# Minibinder replacements against a Flavobacteriales C1q domain-containing protein

The target is a C1q domain-containing protein from Flavobacteriales; the sequence may represent one domain of it. The site is a largely hydrophobic stretch of strands with neighbouring loops, addressed by a 92-residue minibinder. All structures and effects on binding are computational predictions, not measurements.

Target sequence: MKQILFITLCLFSKSAAFAQVGINTSLPLASLQIDAKNSINPESGVGLGVPVIDQFPKENPTKDQHGMLIYLRNTQDTNAEGYYYWDGFENHWEYIVDFKSMGLDTSKTIVSGTQFTPNNMGGVPGVDSRIVPFSSINSLDPSFILSSGGLKVGKTSIYYLSFSGGVSKSADNFVYSYKTEILINGISNSNLTSTNSAPGGAQNGRSATFYIASIISLQKDDVITIKTTKTAGQSSIISVDTPYTLTLINMN

Starting binder: GIDFDEAIELAAENPRALGVYLLFLADLARHSPDGDARRRALEDLARLAEAVLEQDDESTRRRAMAFIRRQGRRRLDVTIPVTDDDVVIEEH

Initially, binder helices 1 and 2 lie against target I158, Y160, Y211, I215 and M251, while helix 4 reaches target N79, E90 and M102. Each design modifies the baseline, the best binder up to that point.

## Design 1: S59→A

S59→A is predicted to weaken binding greatly. Binder S59, in helix 4, hydrogen-bonds to target N79, and alanine lacks the necessary hydroxyl. The variant has no reliable pose, so the bond may help to position this binder.

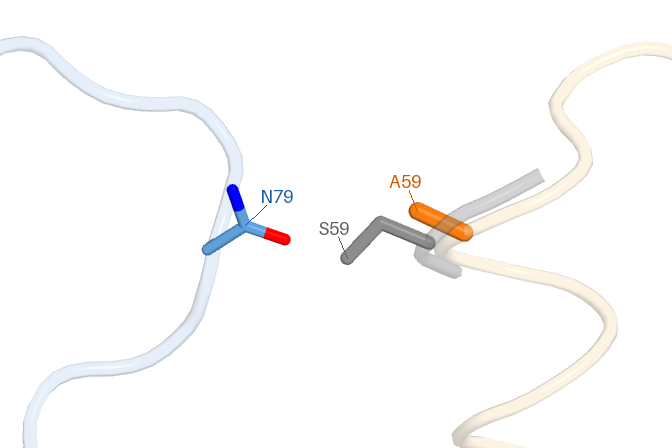
S59→A near target N79, with the old side chain gray, the new one orange and target residues blue. These views use one predicted model apiece and draw its polar contacts as dashes; a bond that most other predictions lack is treated as absent in the text.

## Design 2: A66→F

The A66→F variant's predicted affinity is lower than the baseline's. A66, in helix 4, only grazes target E94, and phenylalanine finds no lasting partner. Binder I2 gains contact with target I215, but the contacts leave the decline unexplained.

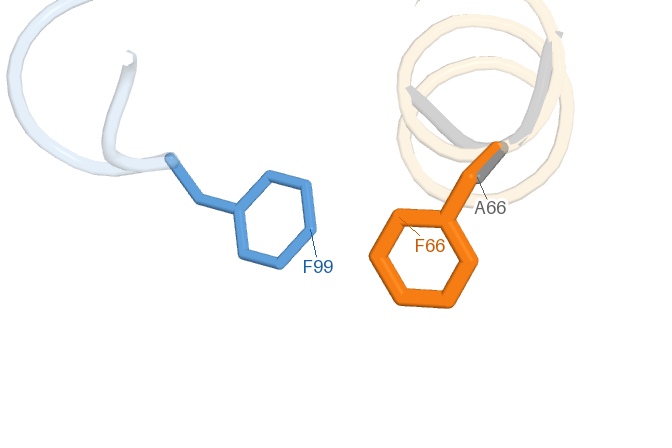
A66→F with target F99.

## Design 3: H31→K

What H31→K does to predicted binding is reduce it. Both residues rest against target Y211 from helix 2. Since the contact persists, the difference may be that a compact ring suits the tyrosine better than a flexible, charged chain.

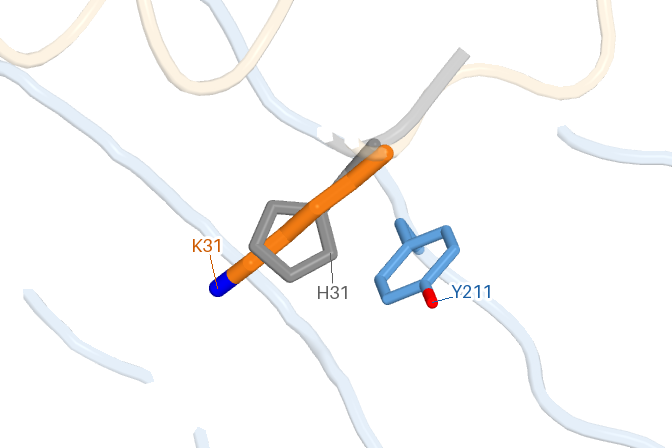
H31→K with target Y211.

## Design 4: R62→F

R62→F sharply weakens modelled binding. R62, in helix 4, lies against target E90 and forms a salt bridge with it. Phenylalanine cannot pair with a carboxylate, which may be why no dependable pose emerges.

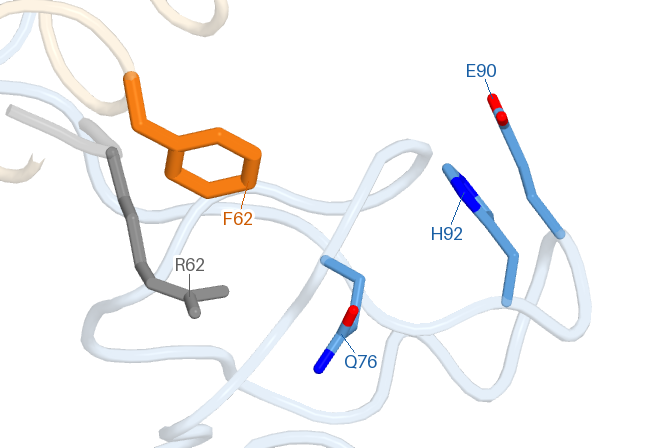
R62→F with target Q76, E90 and H92.

## Design 5: F24→V and A66→E

With F24→V and A66→E, affinity is expected to be far below the baseline's, and the pose is uncertain. F24, in helix 2, covers target Y160, A213, S214 and I215, a surface valine is probably too small to span. E66 could also repel target E94, so neither replacement can be singled out.

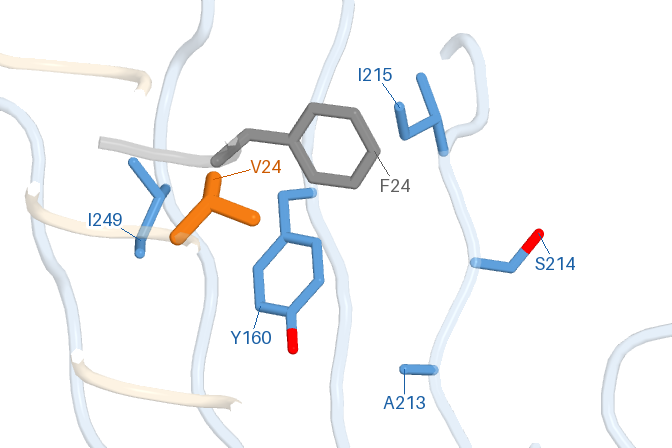
F24→V with target Y160, A213, S214, I215 and I249.

## Design 6: A17→F and H31→M

The computed effect of A17→F with H31→M is a large loss of binding. A17, in helix 2, sits against target M251 and shares a backbone hydrogen bond with it. Phenylalanine might crowd this close approach, while methionine removes the ring beside target Y211. The variant cannot be placed reliably, and either change could be responsible.

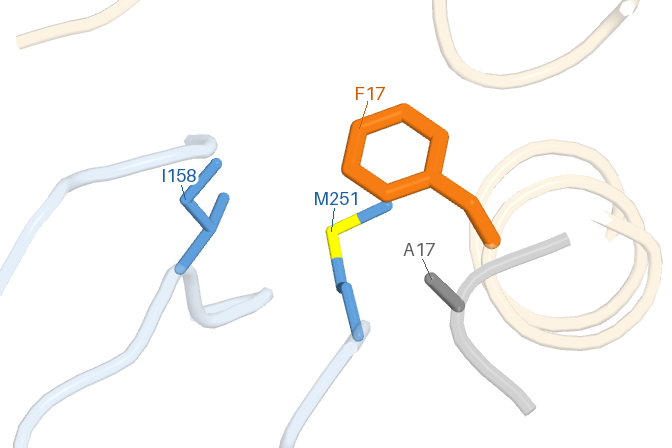
A17→F with target I158 and M251.

## Design 7: A17→D and R62→S

A17→D with R62→S is predicted to weaken binding severely, leaving no credible pose. Aspartate brings charge to the position beside nonpolar target M251, and serine cannot form the salt bridge to target E90. Both are plausible liabilities, but their effects are not separated.

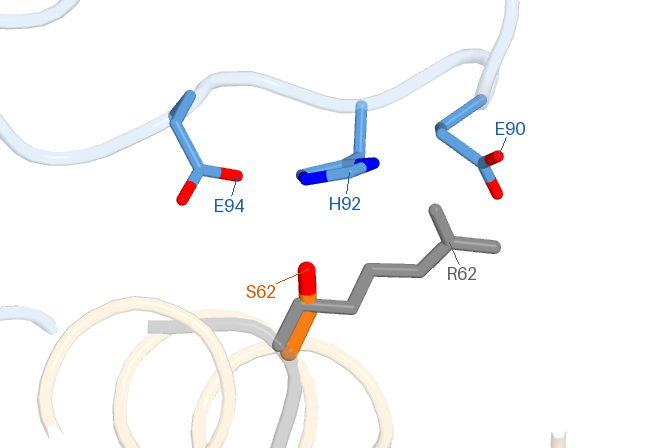
R62→S with target E90, H92 and E94.

## Design 8: L18→F

Modelled affinity for the L18→F variant is much lower than for the baseline. L18, in helix 2, has no persistent target contact, yet the variant lacks a settled pose. Interface contacts do not explain this; the larger ring might disturb the binder's own packing.

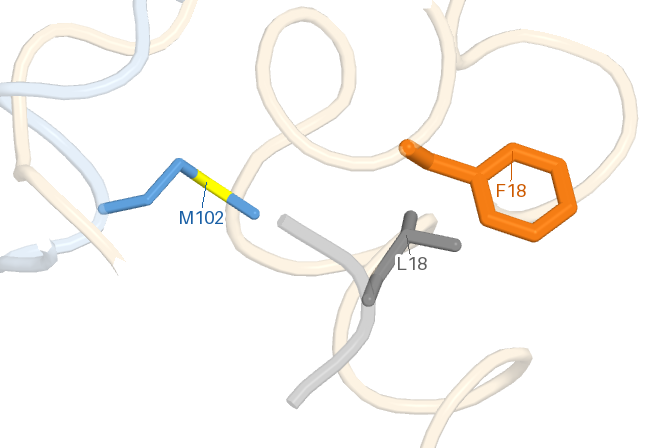
L18→F with target M102.

## Design 9: E6→R

What E6→R does to predicted binding is improve it. Both side chains lie against target I158 from helix 1, and binder R16 loses its hydrogen bond to the backbone of target N252. Arginine's longer aliphatic stem may cover the isoleucine better, or the charge reversal may help, but the contacts establish neither. This variant becomes the baseline.

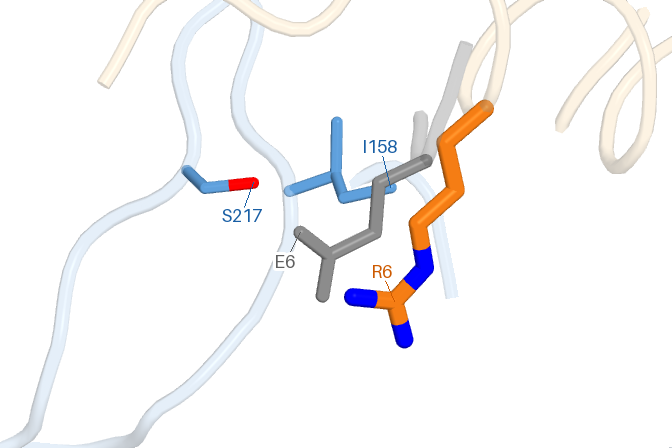
E6→R with target I158 and S217.

## Design 10: S59→A and P81→H

S59→A with P81→H has essentially no effect on computed binding. In the new baseline, S59 no longer holds target N79. Neither position 59 nor loop position 81 engages the target steadily, before or after replacement. Binder L23 loses contact with target L104, and the pair is not retained.

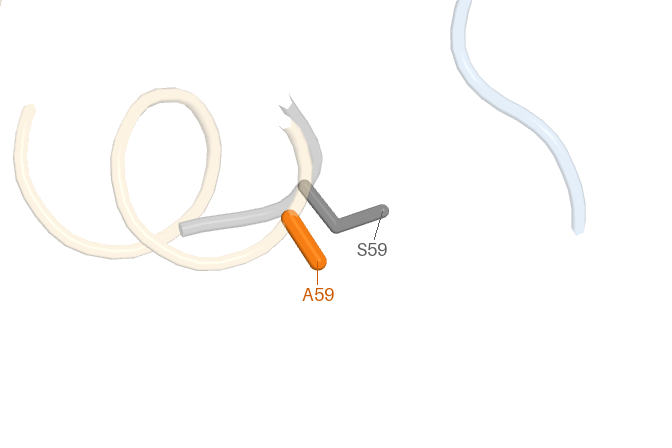
S59→A, with no target residue close enough to be drawn.

## Design 11: S59→A

With S59→A alone, predicted affinity is lower than the baseline's. Alanine just brushes target A80, binder R16 regains its bond to target N252, and the contact between binder L23 and target L104 lapses. The penalty is milder than in design 1, consistent with S59 having no hydrogen bond to the target to lose. Comparison with design 10 suggests that P81→H offsets it, for reasons the contacts do not show.

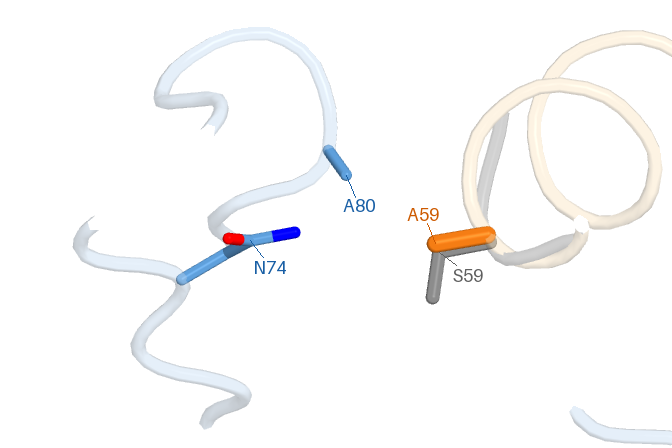
S59→A with target N74 and A80.

## Design 12: A66→S

A66→S does essentially nothing to modelled binding. Alanine has no steady partner in this baseline, whereas serine hydrogen-bonds to target H92 and E94 and rests on H92. Again, binder R16 regains its bond to target N252 and binder L23 leaves target L104. The new bonds may merely repay the cost of displacing water. The baseline stands.

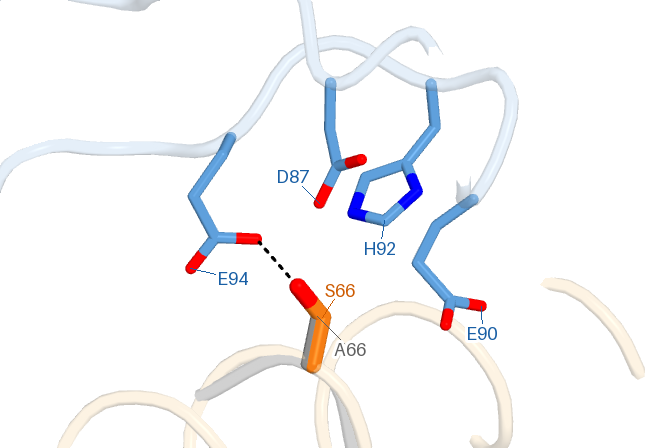
A66→S with target D87, E90, H92 and E94.

## Design 13: R16→H and F67→Y

R16→H with F67→Y is predicted to improve binding. In helix 2, R16 rests only on target G103. Histidine keeps that contact, adds target M251 and N252, and hydrogen-bonds to the backbone of target M102 and N250. In helix 4, F67 touches target V97 and M102, while tyrosine retains only M102. Binder L23 again loses target L104.

The histidine's ring, bridging two target segments, is a plausible source of the gain, but neither replacement is tested alone. Both enter the baseline.

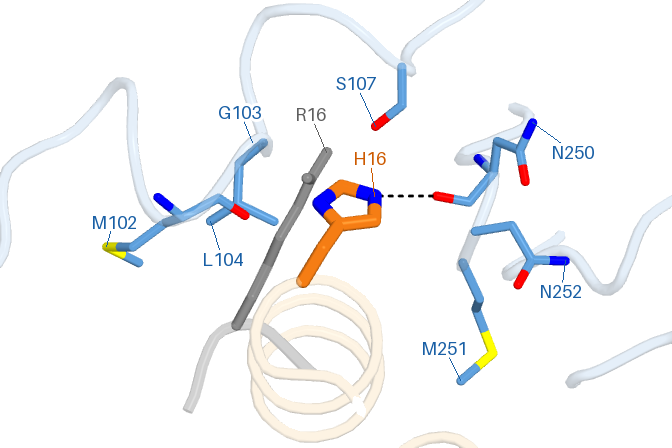
R16→H with target M102, G103, N250, M251 and N252.

## Design 14: R62→Q

The R62→Q variant's expected affinity is far lower than the baseline's, with no trustworthy pose. R62 now only skims target E90, so the contacts do not account for so large a loss. Glutamine, like phenylalanine and serine earlier, removes the positive charge, which may matter for attraction to this acidic region or for the binder's own structure.

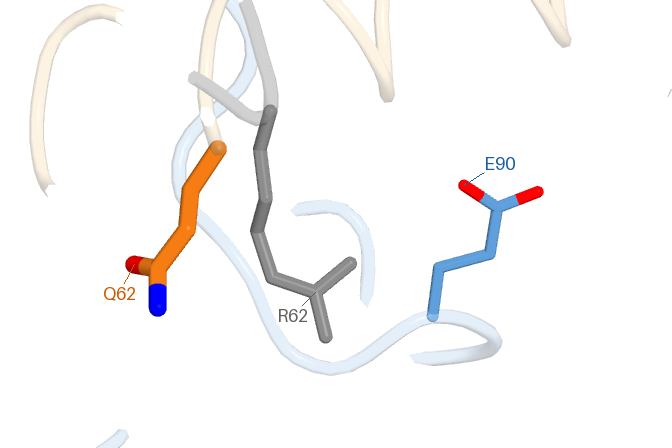
R62→Q with target E90.

## Resulting binder

The best binder is design 13, carrying E6→R, R16→H and F67→Y. Its interface is modelled with confidence, and its predicted binding is far better than the starting binder's.

Final sequence: GIDFDRAIELAAENPHALGVYLLFLADLARHSPDGDARRRALEDLARLAEAVLEQDDESTRRRAMAYIRRQGRRRLDVTIPVTDDDVVIEEH

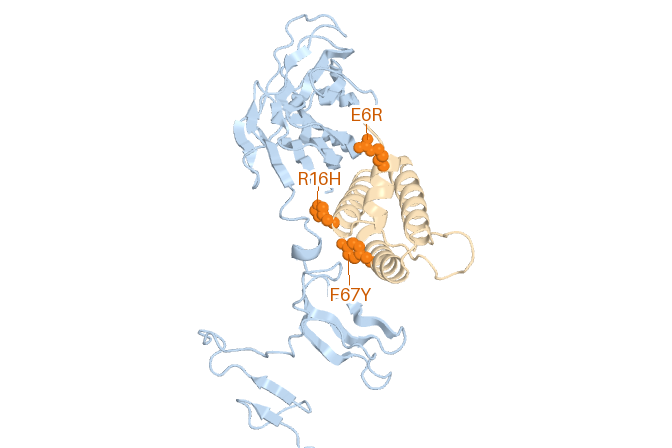
The whole final complex, with the target pale blue, the binder pale orange and side chains that differ from the start as orange spheres.

## What the target wants

The predictions favor a nonpolar core on helices 1 and 2. Binder F24 spans target Y160 and A213–I215, V20 meets target L104, Y160, I249 and M251, and F4, A7, L10, A17 and Y21 cover target I215 or M251. Binder G1 and D27 add hydrogen bonds to target S217 and Y160, respectively. Most of these positions are supported by contacts alone.

Around this core, the predictions favor arginine at binder position 6 beside target I158, histidine over lysine at 31 beside target Y211, and H16 together with Y67 near target M102. They also favor keeping R62, S59 and L18, even where direct contact is faint or absent.

Replacements to avoid on this evidence include uncharged residues at 62 and phenylalanine at 18 or 66. Shrinking F24 and adding bulk or charge at A17 are also suspect, although tested only in pairs. Extra hydrogen bonds, as with S66, do not by themselves raise predicted affinity.